# Shaping a helical minibinder against pimelyl-ACP methyl ester esterase

The target is pimelyl-ACP methyl ester esterase from Zoogloeaceae, an enzyme of biotin synthesis. Its site combines a helical surface, where nonpolar side chains lie among charged ones, with several neighbouring loops. The binder is a 72-residue miniprotein that presents its first two helices and the loop between them.

Target sequence, possibly a single domain of the protein: MSRPTLTLLHGWAMTPQAWAPLTAALGDAFTVNAPALPGHAGAAAVAPELRAWADAIASQLPDDGMLCAWSLGAMLALDIAVRHPRKVSRLVLIGATARFVSTADWPCALPADTVDAFRKGYAEACSATLKRFLGLQLLGEPARRTLQAELDAARQPHPDDAALPALVDGLELLANTDLRDHLAQVDQPCLLIQGRQDALMPVEAALRCAAALPHGRCEILESCGHAPLLSQPQRCAELIRAHAGV

Starting binder: SIDDRDDERYAQIRRAVIRFAFEGGANDDDFEALLDALVAFNRRFADDDDGDFSDDDIEAIEAILRMLMKAQ

Predicted starting complex, target first:
């Protein structure tokens, strides 16, 4: 029996363990694969360029599989879909944006000064900055405190309380990547799953991305922040199965 | 809630929270209390038939933020 393949790509500072609630909710509908980002969870480091990270991930993908990606992973998935189209039959993007840093014509993002403080904070005081980042992922969640333990268990370990080069690189990618001009090139059907309360990647960014995608649509989850895979895994599974036709 | 005024003021509060998280200091207990307060305000909003934040709710959130940012 040939079940469709689903690859799950996590976000910055997280690990494939973050997918556990969603994979449980998906049941046996898919053959699931969950690679780590470069330099996360023991994966080899790669040059600090979006295309280099995307190529490394694409080399692990089966042909014609479905790709579900979260946050920074969603930016990588967009690049993979354009440059390695035979690797991606359909996209699901969770907590996604085309550009993390705001500009005059892209206000649905974080100010440059705030992102600069984030990068400096991680480099100089990584443990405290990670705690704040993890808390922001759950902003808007009614069950924030309950979900915090799951999020903490799924994060990239920092045994020496020192900044990791791959996480520094990942923040550089967040700060410097602009995929707005790439969206029209994504030919695959693309579902965005977006928490209404997402503080890190605002809902308006997801709506603008969906509108720019040739075959895009966005499902907004109420009372939901940046981690729908953790807070509403059953709803995410329903949407993913429907998107795949299973 | 679709009221442009309430959405814009809440968006400003969220941006200030993010700035506090990355710029405002290392006091984890104050940050956690702020996040809990925002959950409580959102819960009250979800129970409102009109779906609007009151001016009092917005002012309370802004007062908490001013206290926390000033303490830094």
């Amino acid at each position: 029996m040939s079940r469709p393949t689903l690859t799950l790509l996590h976000g910055w500072a997280m690990t494939p363990q973050a997918w556990a609630p969603l994979t449980a909710a998906l049941g046996d509908a898919f053959t699931v694969n969950a690679p780590a980002l470069p330099g996360h969870a023991g994966a080899a480091a790669v040059a600090p360029e979006l295309r280099a990270w995307a190529d490394a991930i694409a080399s692990q993908l089966p042909d014609d599989g479905m790709l579900c990606a979260w946050s920074l992973g969603a930016m990588l998935a967009l690049d993979i879909a354009v440059r390695h189209p035979r690797k991606v039959s359909r996209l699901v993007l969770i907590g996604a944006t085309a550009r993390f840093v705001s500009t005059a014509d892209w206000p649905c993002a974080l100010p440059a000064d705030t992102v600069d403080a984030f990068r400096k904070g991680y480099a100089e005081a990584c443990s405290a900055t990670l705690k704040r980042f993890l808390g922001l992922q759950l902003l808007g969640e009614p069950a924030r405190r309950t979900l915090q333990a799951e999020l903490d268990a799924a994060r990239q370990p920092h045994p020496d309380d020192a900044a990791l080069p791959a996480l520094v690189d990942g923040l550089e990618l967040l700060a410097n990547t602009d995929l707005r001009d790439h969206l029209a090139q994504v030919d695959q059907p693309c579902l965005l799953i977006q928490g209404r309360q997402d503080a890190l990647m605002p809902v308006e960014a997801a709506l603008r991305c969906a509108a720019a995608l040739p075959h895009g649509r966005c499902e907004i989850l109420e009372s939901c922040g940046h981690a729908p895979l953790l807070s509403q895994p059953q709803r995410c599974a329903e949407l993913i199965r429907a998107h795949a036709g299973v | 809630s679709i009221d442009d005024r309430d959405d814009e003021r809440y968006a400003q509060i969220r941006r200030a929270v993010i700035r506090f998280a990355f710029e405002g200091g290392a006091n984890d207990d104050d940050f956690e209390a702020l996040l809990d307060a925002l959950v409580a305000f959102n819960r009250r909003f979800a129970d409102d038939d009109d779906g609007d934040f009151s001016d009092d709710d917005i002012e309370a959130i802004e007062a908490i933020l001013r206290m926390l940012m000033k303490a830094q």

All structures and binding outcomes here are computed predictions, and none has been tested by experiment. Each design is built on the current lead and compared with it. Changes are always in the binder, and residues numbered 100 or above always belong to the target.

## 1. F20K, F22Y and E23V

In the starting binder, F20 grazes target R132, F22 rests against A117, F118, F133 and L136, and E23 lies on A117. Together, F20K, F22Y and E23V are predicted to hurt binding, and the starting design remains the lead.

The variant has no reliable placement on the target. A tyrosine hydroxyl may suit the nonpolar patch poorly, or lysine may repel R132, but the effects cannot be separated.

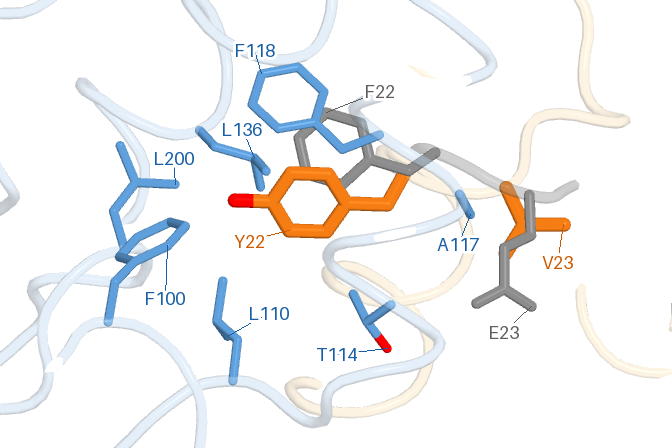
F22Y and E23V near target A117, F118 and L136, with old side chains in gray, new ones in orange and target residues in blue. The close-ups each come from a single predicted structure, whose polar contacts are dashed; only those that persist from model to model count as bonds in the text.

## 2. V17I

V17, in the first helix, only brushes target L136. The computed binding outcome for V17I is a wash, so the lead keeps valine.

The longer isoleucine reaches L139, but this extra nonpolar contact apparently adds little.

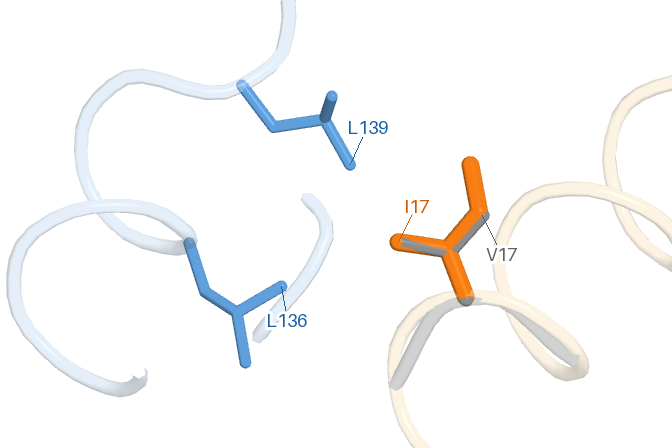
V17I beside target L136 and L139.

## 3. F31S

F31, in the second helix, lies against target R132 and L136. F31S is a predicted regression from the current lead and is dropped.

No dependable binding arrangement emerges. A phenyl ring can cover both a leucine and the hydrocarbon stem of an arginine, and small, polar serine probably leaves them exposed.

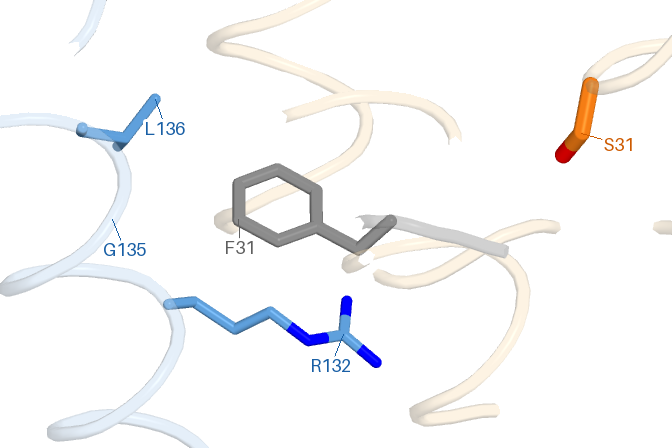
F31S near target R132, G135 and L136, with the variant laid onto the earlier design's pose.

## 4. I18V

I18, in the first helix, nestles among target L110, L136 and A199. For I18V the model predicts improved binding, and this design becomes the lead.

Valine keeps the same partners, while neighbouring V17 now meets L139. Removing a methyl group may let the helix settle more comfortably without sacrificing nonpolar contact.

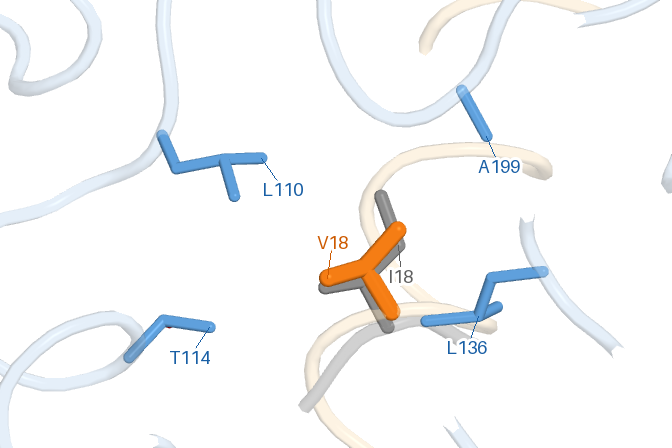
I18V among target L110, L136 and A199.

## 5. V17I and F22L

V17 now touches target L139, and F22 spans A117, F118, T129, F133 and L136. Combining V17I with F22L is predicted to hurt binding severely, and neither is kept.

I17 stays on L139. L22 meets T114, F118 and L136 but loses the ring's other partners, while E23 picks up A117. Since V17I was neutral earlier, suspicion falls on reduced coverage at position 22, at least in this sequence context.

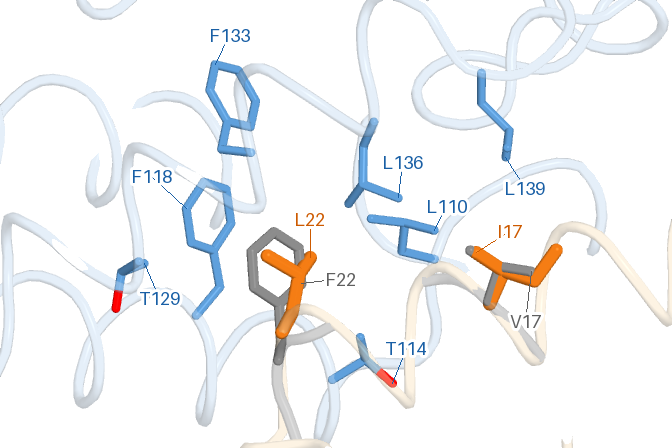
F22L and V17I near target F118, F133, L136 and L139.

## 6. F31V

F31 still covers target R132 and L136. Against the current lead, the computed outcome for F31V is a large loss, so phenylalanine stays.

As with serine, the model cannot place the binder with confidence. Nonpolar character alone seems insufficient: valine is probably too short to span both partners, and its branching also suits a helix less well.

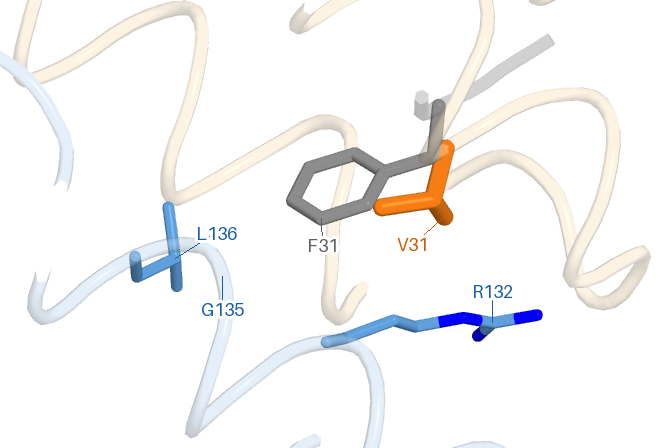
F31V near target R132, G135 and L136.

## 7. V17I, F22L and E23S

V17 touches target L139, F22 covers the patch around F118, and E23 rests on T114, hydrogen-bonding to it at sites that include its backbone. V17I, F22L and E23S together give a steep predicted regression, and the lead is unchanged.

No trustworthy pose is found. Serine does not rescue the pair from design 5, and it may be too short to maintain glutamate's bonds to T114.

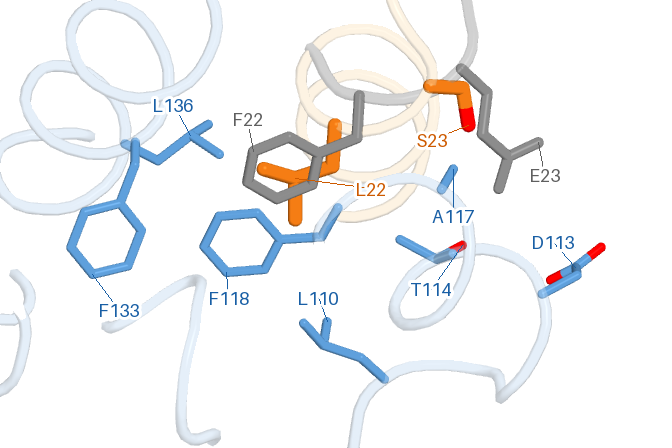
F22L and E23S near target T114, A117, F118 and L136.

## 8. R14N and E32L

R14, in the first helix, lies along target L139, Q197 and A199 and hydrogen-bonds to Q197. E32, in the second, forms salt bridges with R144 and R145. The model predicts impaired binding for R14N with E32L, and both are discarded.

N14 touches A199 and bonds to the Q197 backbone but no longer reaches L139. L32 merely skims R144. Losing the salt bridges is a plausible cost, although the shorter side chain at 14 may contribute.

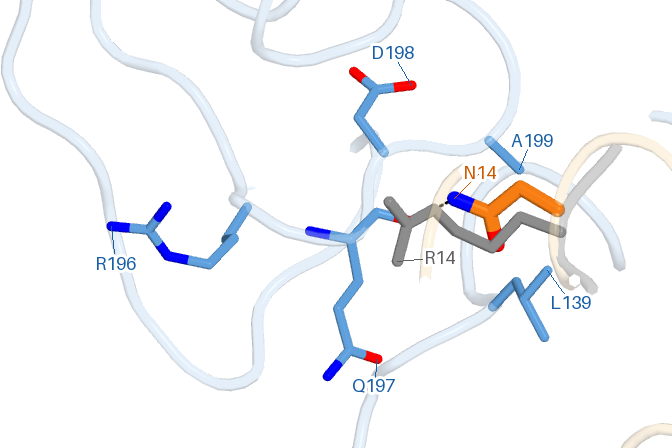
R14N near target L139, Q197 and A199.

## 9. V39A and F45R

In the second helix, V39 sits against target P142 and R144, while F45 has no lasting target contact. V39A with F45R is predicted to help binding, and both enter the lead.

A39 only grazes E141, P142 and R144, and R45 stays clear of the target. However, binder N42 now touches G140 and bonds to its backbone, and R43 rests on P142. Less bulk at 39 may let the helix approach this loop, though an indirect effect of F45R cannot be excluded.

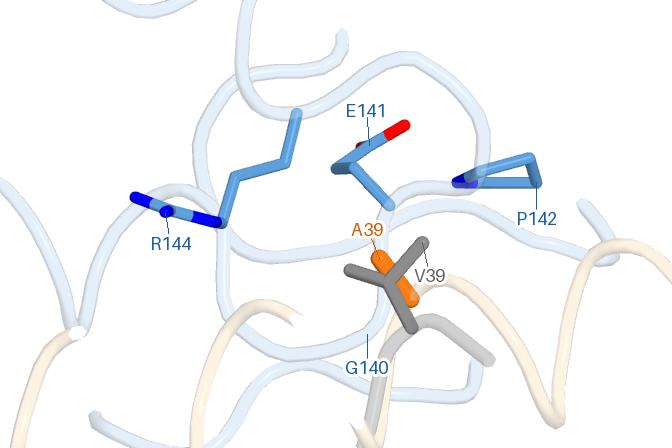
V39A beside target G140, E141, P142 and R144.

## 10. R14Q, R19K and A21G

All three positions lie in the first helix. R14 contacts target L139, Q197 and A199, R19 brushes T114, and A21 touches L136 while its backbone bonds to R132. The computed outcome for R14Q, R19K and A21G is a gain, and all are carried forward.

Q14 bonds to the Q197 backbone and, unlike asparagine, reaches L139. K19 still brushes T114, G21 keeps the R132 bond without touching L136, and E23 gains A117. Glutamine may offer enough reach with less bulk, but no change can be credited individually.

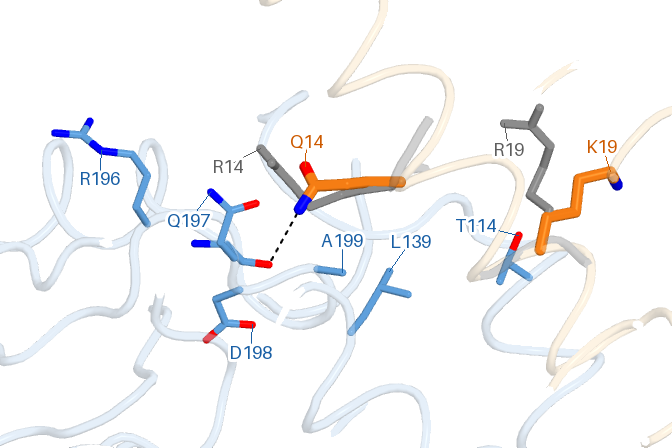
R14Q and R19K near target T114, L139, Q197 and A199.

## 11. V17I, F22L, G24A and A40E

V17 touches target L139, and F22 now contacts T114, F118, F133, L136 and L200. G24, in the loop, grazes R132, and A40 has no steady partner. V17I, F22L, G24A and A40E together are a predicted improvement and form the new lead.

I17 keeps L139, L22 meets F118 and L136, A24 skims G121, E124, A125 and R132, and E40 remains unengaged. K19 gains a salt bridge with D113, the E23 backbone bonds to R132, and A26 settles against that arginine. Q14 lets go of L139, V18 of A199 and E23 of A117.

The pair that fared so badly in design 5 is thus accommodated here. A reseated loop may compensate for the smaller residue at 22, but the intervening changes could matter as much as the accompanying ones.

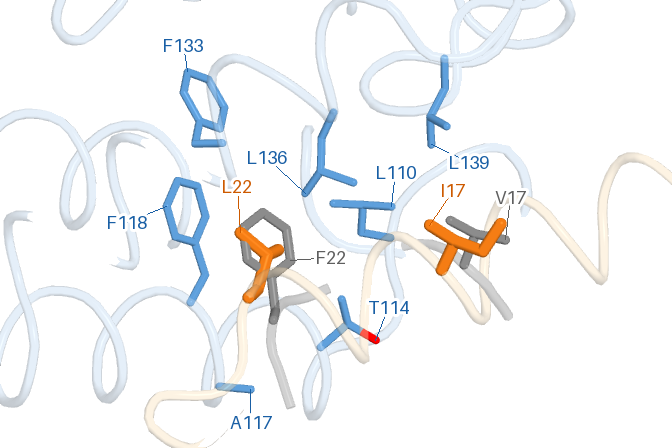
F22L and V17I near target F118, F133, L136 and L139.

## 12. L38K and A46L

In the second helix, L38 lightly touches target L139, and A46 grazes S223. The model predicts impaired binding for L38K with A46L, so neither is retained.

K38 lies on L139 and bonds to Q197, L46 meets P142, and N42 and R43 gain bonds to the target backbone. Yet binder Y10 and Q14 both lose Q197, and A39 loses R144. Lysine may compete with the first helix for Q197, so that new contacts displace useful ones.

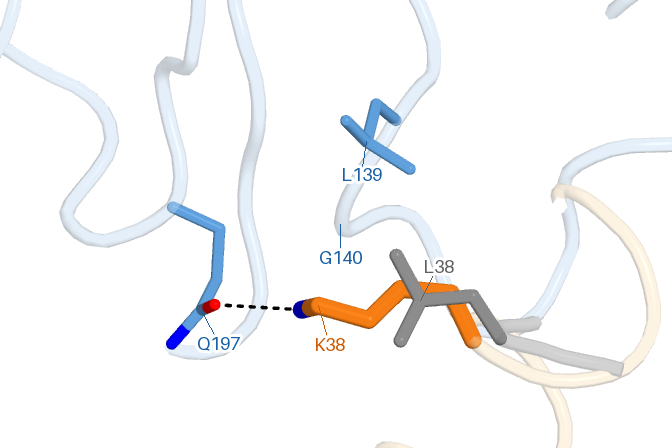
L38K near target L139, G140 and Q197.

## 13. L22N and R43A

L22 contacts target F118 and L136, and R43 rests on P142. L22N with R43A is predicted to hurt binding, leaving the lead as it is.

A43 still touches P142, while N22 meets T114 and F118 but loses L136. Despite some new contacts elsewhere, V18 leaves L110, A39 leaves R144, and the K19–D113 salt bridge disappears. A polar amide in the nonpolar patch is the likelier culprit, though it is not tested alone.

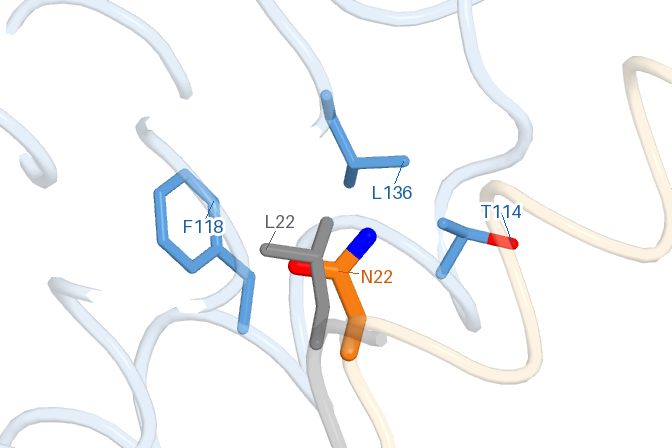
L22N near target T114, F118 and L136.

## 14. E23T and L38M

The backbone of E23 bonds to target R132, and L38 makes only glancing contact with L139. The computed outcome for E23T with L38M is a gain, and both join the lead.

T23 preserves the backbone bond, and M38 packs against L139. Q14 regains L139, V18 regains A199 and K19 meets T114, although E32 loses R145 and L35 loses L139. Flexible, uncharged methionine may supply lysine's reach without competing for Q197, but threonine could share the credit.

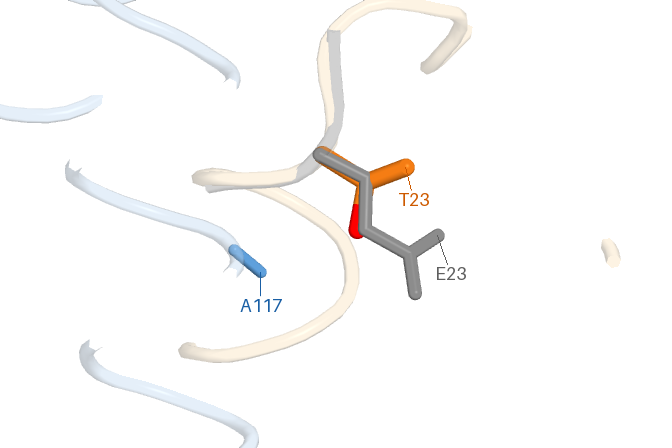
E23T near target A117.

## 15. S54R, D57I and M67E

S54 lies in a loop, and D57 and M67 in the third helix, all without persistent target contacts. S54R, D57I and M67E together are a predicted regression and are not adopted.

The new residues also stay off the target, yet V18 loses L200 and N42 loses E141. Direct contacts do not explain this, and an effect on the binder's own fold is one possibility.

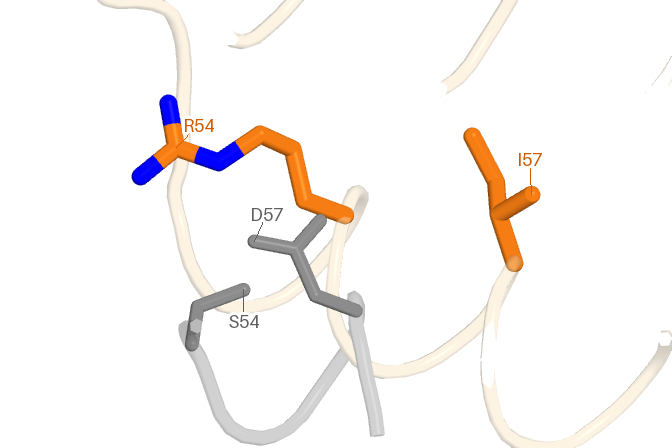
S54R and D57I, with the old binder laid onto the new pose and no target residue close enough to be drawn.

## What this target wants from a binder

The best design overall is design 14, whose interface is modelled with confidence and whose predicted binding far exceeds that of the start.

Final binder: SIDDRDDERYAQIQRAIVKFGLTAGANDDDFEALLDAMAEFNRRRADDDDGDFSDDDIEAIEAILRMLMKAQ

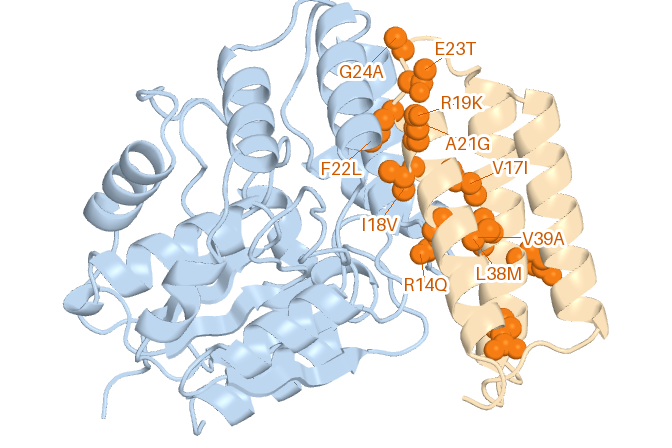
The final complex, with the target in pale blue, the binder in pale orange and side chains that differ from the start as orange spheres.

The predictions favor a fitted nonpolar centre around target L136 and L139. Binder position 31 prefers a large ring to a short side chain, whereas 18 does better with valine than isoleucine. Position 22 appears to need a nonpolar residue facing F118, F133 and L136, with leucine's suitability depending on its surroundings. L35 lies on G135 and R144, while I17 and M38 cover L139.

Polar contacts frame this centre. Target R132 bonds to the binder backbone at 21, 23 and 26 and pairs with D28. Acidic E32 and D36 face R144, K19 pairs with D113, and Q14 bonds to the Q197 backbone beside Y10. A small residue at 39 accompanies N42 and R43 lying against the G140–P142 loop.

The predictions argue against shrinking F31 and, less conclusively, against polar groups at 22, lysine at 38 and removing the acid at 32. They also suggest that changes far from the interface can carry a cost, and that a change rejected in one sequence may suit another.